# Shaping a nanobody against the Bc2l-C N-terminal domain

The surface this nanobody covers is a patch of short strands and loops near the start of the target chain, mixing leucine and proline side chains with polar groups and exposed backbone. The target is a Bc2l-C N-terminal domain-containing protein from Pseudomonadota. Structures and effects alike are computed, with nothing measured in a lab.

Target sequence: MATVFASIDPHALPLQTSSQNYVDIPGLALNISEFSNSPGLTALITLNVPAPYASGNNFPGGNFIITTNLGEQLAFGVFTYSNKSPEAYGRMPLTLIAGYSLASNVSIIKAQWSNIRGSTVHIDSYAAISAVIQNGNLV

Starting nanobody: QVQLQESGGGLVQPGGSLRLSCAASGSISSINYGGWYRQAPGKQREPVAISLGGGDTNYAEPVKGRFTISRDNAQNKVYLQMNSLKPEDTAVYYCWLYDSDTAEKSWGQGTQVTVSS

This is the structural model for those sequences.
């Protein structure tokens, strides 16, 4: 059993995106190249973003995915506010979990994000991605 | 392996301007993220500016409105335009780049900026 882990430094500059296309969340990537082409291994992946928010004036929100360097989307989550133009932005915790068979030539597992309806999505606090690499097949 | 070289530092009077450049070389697949930190004598290294995917940027509060980060992806360069410089901006400025294909962050060796009369 092995563990790979990456996190955002909460004391670094806040991250944000106004992109409607998925872009990487800097620092939320795992190099798993040493486990590539390992058909007996499975990754249990967790993305935790405990305090994201979105700003905007058209029901702001954000999309989050776990993906691979091969373009495989493994998990998806989303939040949006029910108020068109919120005066205060509540924090919208999210956790994504995925299982992935390491039989492929994958080398990177990473988090990406995008906006909803022209909003800006923010991470100004803790966030992390991890994988537990273990023997077994996906159920 | 990515190698970073800063340039453009020097001595400048208060109110002056400098443009820092960070050139990346070596085994580079793509550069989607980059930024600048600075370290003043006797202080801890602090973030200054970040360039994010999709053209988004962010700045530390003391430099907002005076500093501008930009990126030339065709030449693998990141820039920091520093205007209205103050003595408090005196520091060694370090660039960094994040390689999304390796999940690794690379640092430059730093360039000295001195703001003094």
């Amino acid at each position: 059993m092995a563990t790979v882990f990456a996190s955002i430094d909460p004391h670094a500059l806040p991250l944000q995106t106004s992109s409607q296309n998925y872009v990487d969340i800097p620092g939320l990537a795992l190099n798993i190249s040493e486990f590539s082409n390992s058909p007996g291994l499975t990754a249990l992946i967790t993305l935790n973003v405990p305090a994201p928010y979105a700003s905007g004036n058209n029901f702001p929100g954000g999309n989050f995915i776990i993906t691979t360097n091969l373009g495989e989307q493994l998990a998806f989550g989303v939040f949006t506010y029910s108020n068109k133009s919120p005066e205060a932005y509540g924090r919208m915790p999210l956790t994504l979990i995925a299982g992935y068979s390491l039989a492929s030539n994958v080398s990177i597992i990473k988090a990406q994000w995008s906006n909803i309806r022209g909003s800006t999505v923010h991470i100004d606090s803790y966030a992390a991605i991890s994988a537990v690499i273990q023997n077994g097949n996906l159920v | 392996q990515v190698q970073l070289q800063e340039s453009g530092g020097g001595l400048v009077q208060p109110g002056g301007s400098l443009r820092l450049s960070c050139a990346a070389s070596g085994s580079i697949s793509s550069i989607n993220y980059g930024g600048w930190y600075r370290q003043a004598p006797g202080k801890q290294r602090e973030p200054v500016a970040i360039s994010l995917g999709g053209g988004d940027t962010n700045y530390a509060e003391p430099v907002k409105g005076r500093f501008t980060i930009s990126r030339d992806n065709a030449q693998n360069k990141v820039y920091l335009q520093m205007n209205s410089l103050k003595p408090e901006d005196t520091a060694v400025y370090y660039c960094w780049l994040y390689d999304s294909d390796t999940a690794e962050k690379s640092w430059g060796q730093g360039t000295q900026v001195t703001v003094s009369s």

Numbering is sequential along each chain, with no antibody scheme. Substitutions always refer to the binder, and each trial is made on the baseline, the best design so far.

## CDR2 and its neighbors

Trial 1, I50P+D56A, is strongly disfavored by the calculation. In the baseline, the binder's I50 rests on the target's L13, while its D56 lies against the target's Q16 and T17 and hydrogen-bonds to S18. Proline can distort a strand, and alanine has no side-chain acceptor. Either could explain why the variant has no reliable placement.

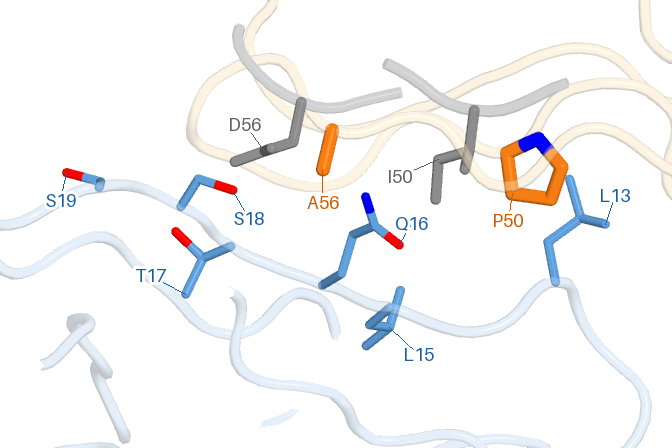
I50P+D56A laid onto the baseline pose near the target's L13, Q16, T17 and S18, with old side chains gray, new ones orange and target residues blue. Only one of the repeated predictions is pictured each time, with dashes for its possible hydrogen bonds; the discussion ignores those that don't recur across predictions.

With L52Y+Y98Q+S100H in trial 2, the modelled interface deteriorates sharply. The binder's L52 had covered the target's L15, Q16 and P26, its Y98 had met the target's G27, and its S100 had only grazed the surface. No dependable pose emerges, so we cannot tell whether the added hydroxyl at 52, the lost ring at 98 or the larger residue at 100 is responsible.

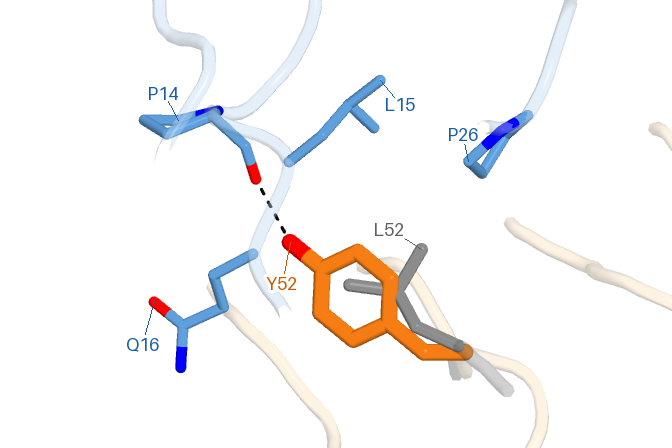
L52Y beside the target's P14, L15, Q16 and P26.

Trial 3, G53D+T102V, is favored and becomes the baseline. The binder's G53 scarcely reached the target's T17, whereas D53 settles against the target's V23. Valine at 102 keeps the hydrogen bond to the target's N31, which uses the binder's backbone and needs no threonine hydroxyl. The new packing may help, but neither substitution is tested alone.

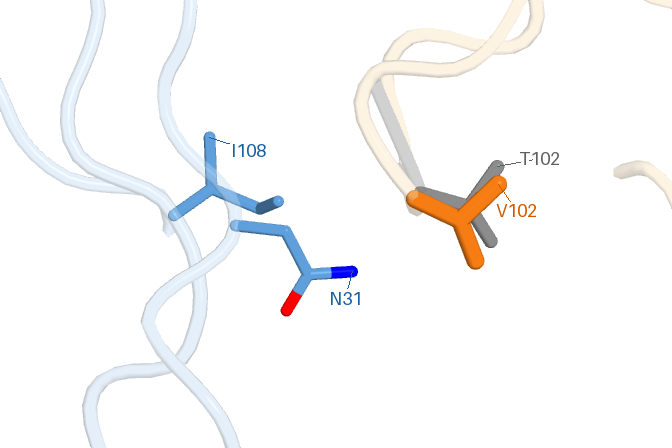
T102V near the target's N31 and I108.

The modelled interface deteriorates in trial 4, Y33F+I50L+D101K. The binder's F33 still lies on the target's D24 and P26 but lacks the hydroxyl that bonded to the D24 backbone. Leucine at 50 stays on the target's L13, and position 101 remains marginal. The missing hydrogen bond is a plausible cause, though the other substitutions may contribute.

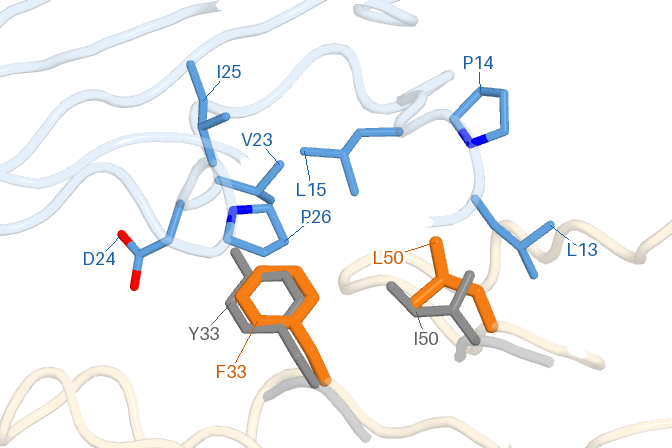
Y33F and I50L with the target's L13, D24 and P26.

Trial 5 brings L52F+D53G+E104K, and the modelled interface improves. Phenylalanine takes over leucine's place on the target's L15 and Q16, the restored glycine gives up the target's V23, and position 104 has no lasting contact before or after.

Contacts also shift elsewhere. The binder's Y33 gains a hydrogen bond to the target's W113 while losing its packing on D24, and its Y98 now bonds to the target's D24. The binder's D56 trades packing on the target's Q16 and a bond to the S18 backbone for a bond to Q16. A broader ring at 52 may reseat the binder, although the credit belongs to the whole set. The new baseline carries F52, V102 and K104.

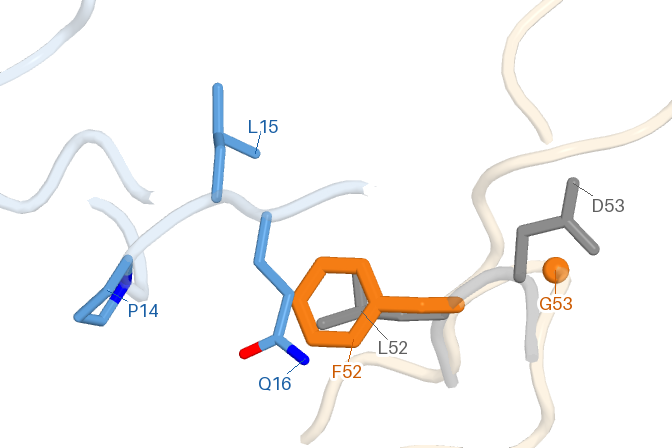
L52F and D53G near the target's P14, L15 and Q16, with the old binder laid onto the new pose.

## CDR3, CDR1 and the target's D24–P26 loop

The calculation strongly disfavors trial 6, Y98R+D101I, and finds no trustworthy pose. The binder's Y98 had hydrogen-bonded to the target's D24 and leaned on D24 and P26, while its D101 merely brushed the target's I108. Arginine could in principle pair with an aspartate, but may replace the ring's packing poorly.

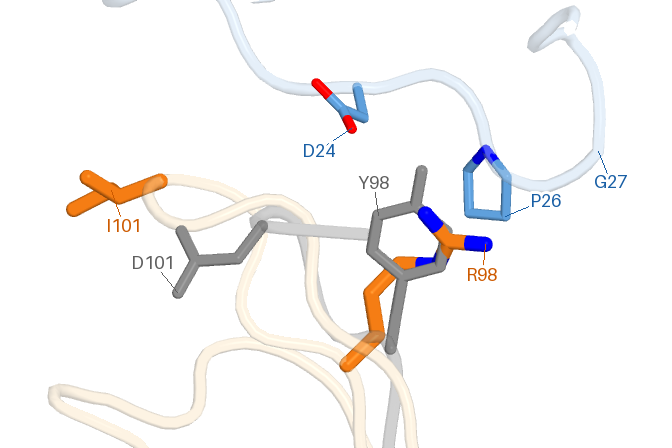
Y98R and D101I laid onto the baseline pose near the target's D24, P26 and G27.

Trial 7, N32Y+Y59F, makes the modelled interface deteriorate greatly. The binder's N32 had rested on the target's V23, but tyrosine finds no stable partner. Position 59 stays at the fringe of the target's L13. The hydrogen bonds gained in trial 5 vanish and some older contacts return, suggesting a slide back toward the earlier seating.

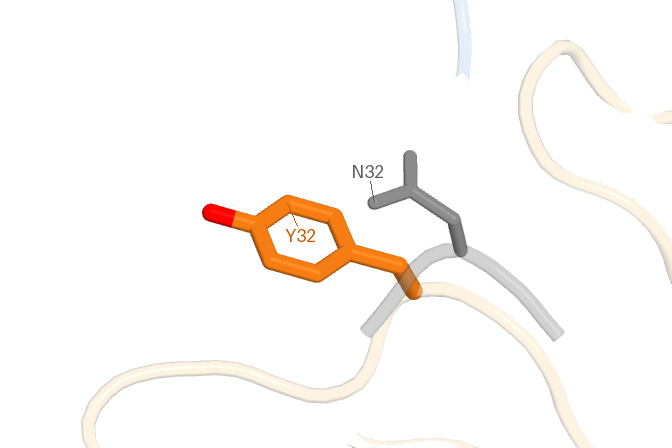
N32Y, with the old binder laid onto the new pose and no target residue close enough to draw.

Y98D alone, in trial 8, is heavily disfavored. The binder loses the ring that lay on the target's D24 and P26, along with the hydroxyl that bonded to D24, and can no longer be placed reliably. Aspartate is short and would bring negative charge toward another aspartate. Lost packing and repulsion are both reasonable explanations, and here the effect belongs to a single position.

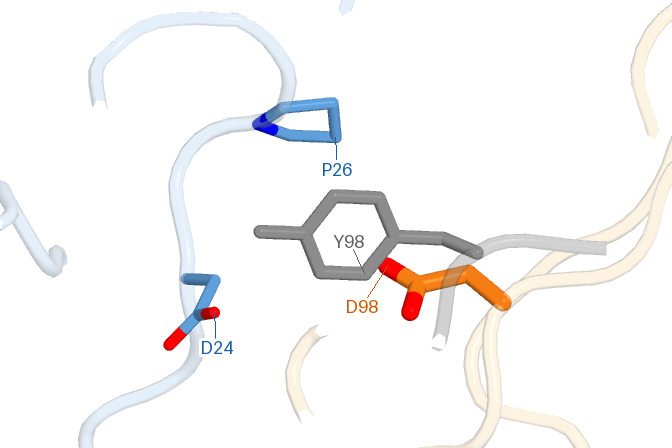
Y98D laid onto the baseline pose beside the target's D24 and P26.

## The target's L15–Q16 strand and the adjoining loop

In trial 9, F52I+S100L, the modelled interface deteriorates severely, leaving no credible pose. The binder's F52 had covered the target's L15 and Q16, which a smaller, branched isoleucine may do less well. Its S100 had skimmed the target's D24 and K110, charged neighbors that may suit leucine poorly.

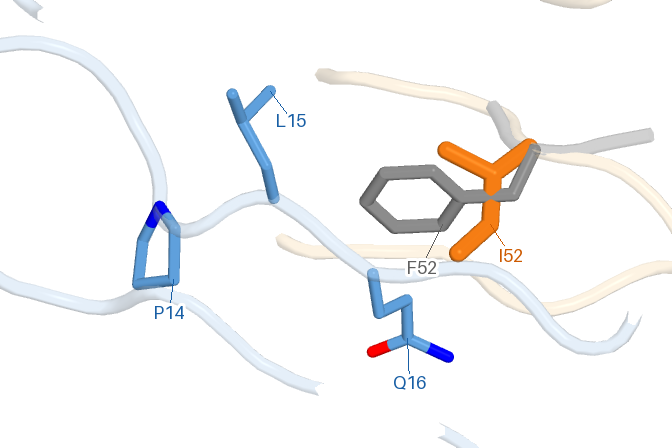
F52I laid onto the baseline pose near the target's P14, L15 and Q16.

Y33R+Y98M, trial 10, is disfavored by a wide margin. Both tyrosines had lain on the target's P26 and hydrogen-bonded to its D24, and the binder's Y33 also bonded to the target's W113. Flexible side chains probably cannot reproduce a flat ring with a precisely held hydroxyl, and the variant's position is uncertain.

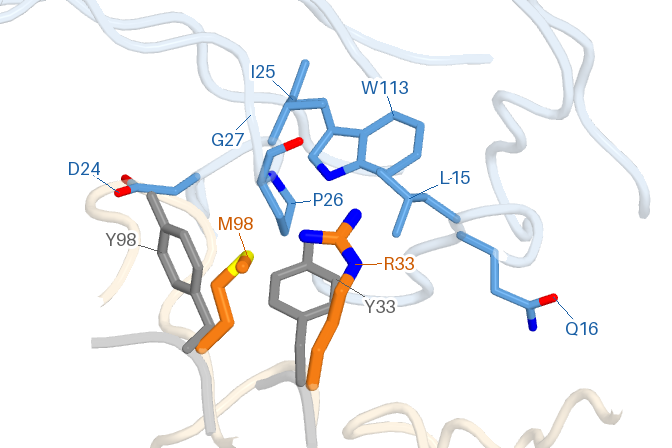
Y33R and Y98M laid onto the baseline pose near the target's D24, P26 and W113.

Trial 11 pairs Y33A+D101S, and the modelled interface deteriorates markedly. Alanine still touches the target's P26 but cannot bond to D24 or W113, while serine at 101 stays peripheral. The bonds from the binder's D56 and Y98 to the target's Q16 and D24 also disappear. Together with trial 4, this suggests that Y33 helps hold the wider interface in place.

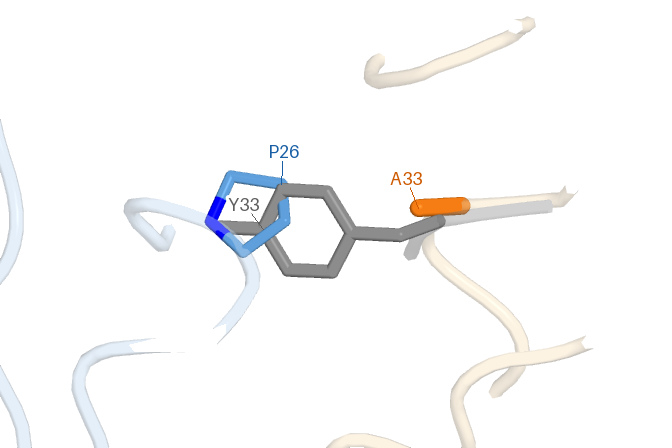
Y33A beside the target's P26, with the old binder laid onto the new pose.

The calculation also weighs heavily against trial 12, F52L+D101T. Leucine still meets the target's L15 and Q16, and threonine hardly reaches its I108. However, the bond from the binder's Y33 to the target's W113 is lost, and the binder's D56 swaps its bond to the target's Q16 for one to the S18 backbone. This partial reversal of trial 5 fits a role for phenylalanine in seating the binder, although D101T cannot be excluded.

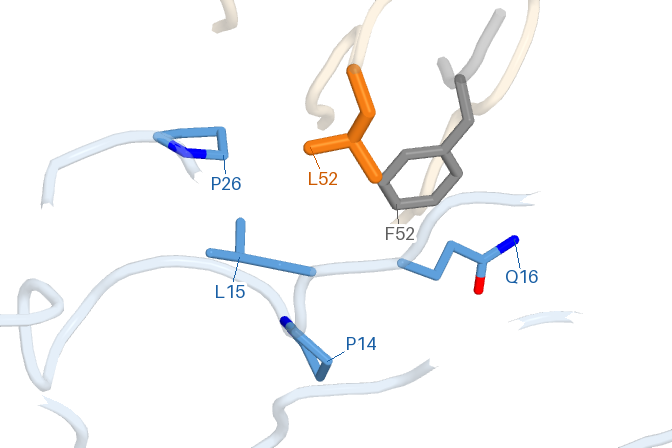
F52L against the target's P14, L15, Q16 and P26.

## The rim and the target's H11–L13 loop

Trial 13, S30D, is favored by the calculation and is carried forward. Neither serine nor aspartate at this CDR1 position keeps a contact with the target. Elsewhere, the binder's Y33 regains packing on the target's D24, and its framework residue P47 reaches the target's H11. Direct contacts at 30 do not explain the gain, which may come from loop shape or charge.

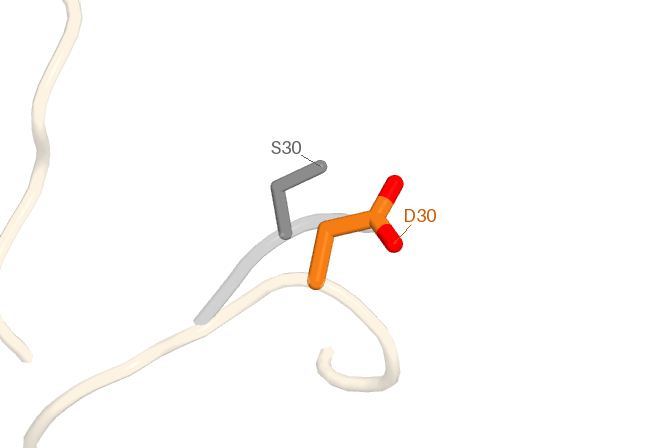
S30D, with no target residue close enough to draw.

With trial 14, I50L+Y59F+S100N, the modelled interface deteriorates steeply. Each new side chain keeps its predecessor's neighbors, including the target's L13 for position 50. The binder's P47 leaves the target's H11, and its N58 bonds to the target's P14 backbone. These modest shifts do not explain so large a decline.

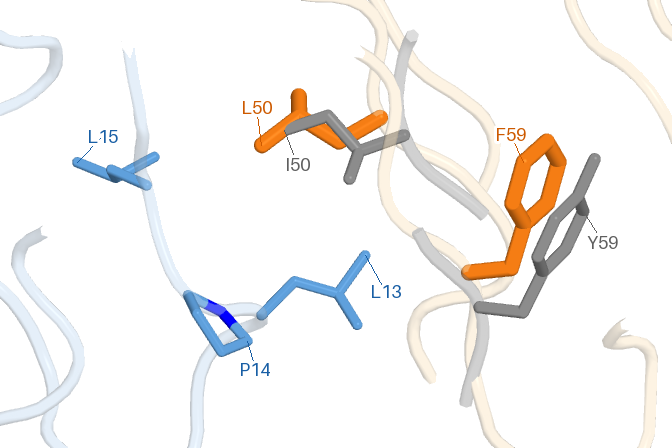
I50L and Y59F near the target's L13, P14 and L15.

## Where CDR2 and CDR3 meet the target's strands

Trial 15, F52W+D56I+A103I, is strongly disfavored, and no firm pose results. Tryptophan may be too large for the site on the target's L15 and Q16. Isoleucine at 56 cannot keep the side-chain bond to the target's Q16, and at 103 it may crowd the target's I108, where alanine had fitted.

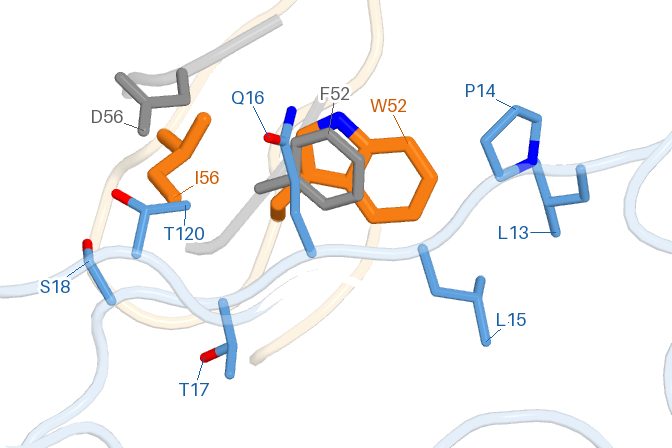
F52W and D56I near the target's L15, Q16, T17 and S18.

The modelled interface deteriorates drastically with S100L+V102G in trial 16, and the binder has no convincing placement. Its S100 and V102 had only light contact, with the target's D24 and K110 and with I108 respectively. Leucine again brings a greasy group near charges, and glycine may loosen CDR3, but the contacts cannot settle the cause.

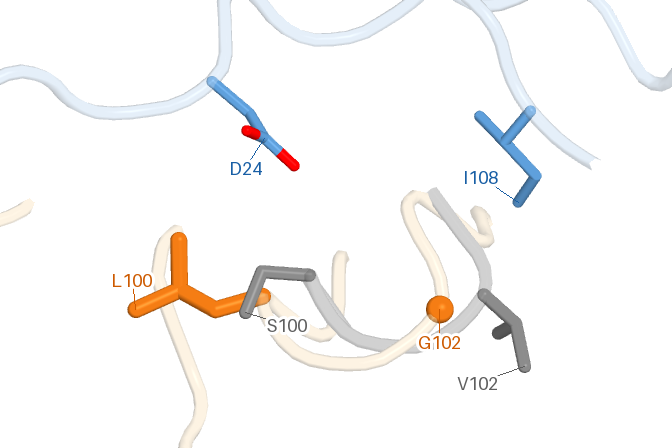
S100L and V102G near the target's D24 and I108.

## What this target asks of a binder

The best design is that of trial 13, carrying S30D+L52F+T102V+E104K. The calculation favors it greatly over the start and predicts its interface with confidence.

Final nanobody: QVQLQESGGGLVQPGGSLRLSCAASGSISDINYGGWYRQAPGKQREPVAISFGGGDTNYAEPVKGRFTISRDNAQNKVYLQMNSLKPEDTAVYYCWLYDSDVAKKSWGQGTQVTVSS

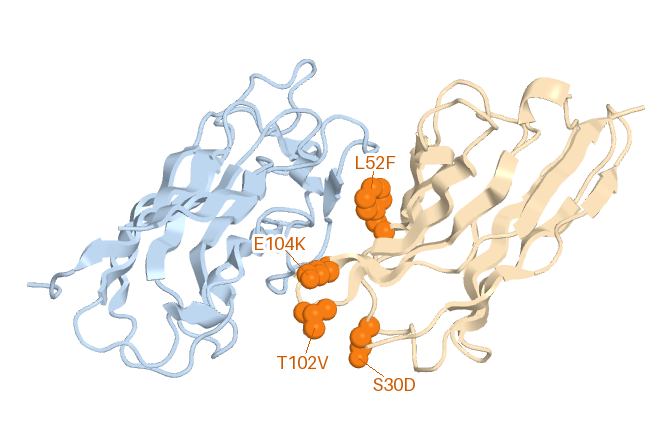
The whole final complex, with the target pale blue, the binder pale orange and side chains that differ from the start as orange spheres.

The predictions favor tyrosines at binder positions 33 and 98, with rings on the target's P26 and hydroxyls bonding to D24 and, from 33, to W113. They favor phenylalanine at 52 over the target's L15 and Q16, and an acceptor such as D56 for Q16. Around these, the binder's P47 and I50 cover the target's H11–L13 loop, its N32 meets the target's V23, and its small A103 fits against the target's I108. Aspartate at 30 helps without a lasting contact.

The clearest thing to avoid is aspartate at 98. The predictions also discourage replacing Y33, resizing F52, removing the polar group at 56 and enlarging S100, although those substitutions were only tried in combinations.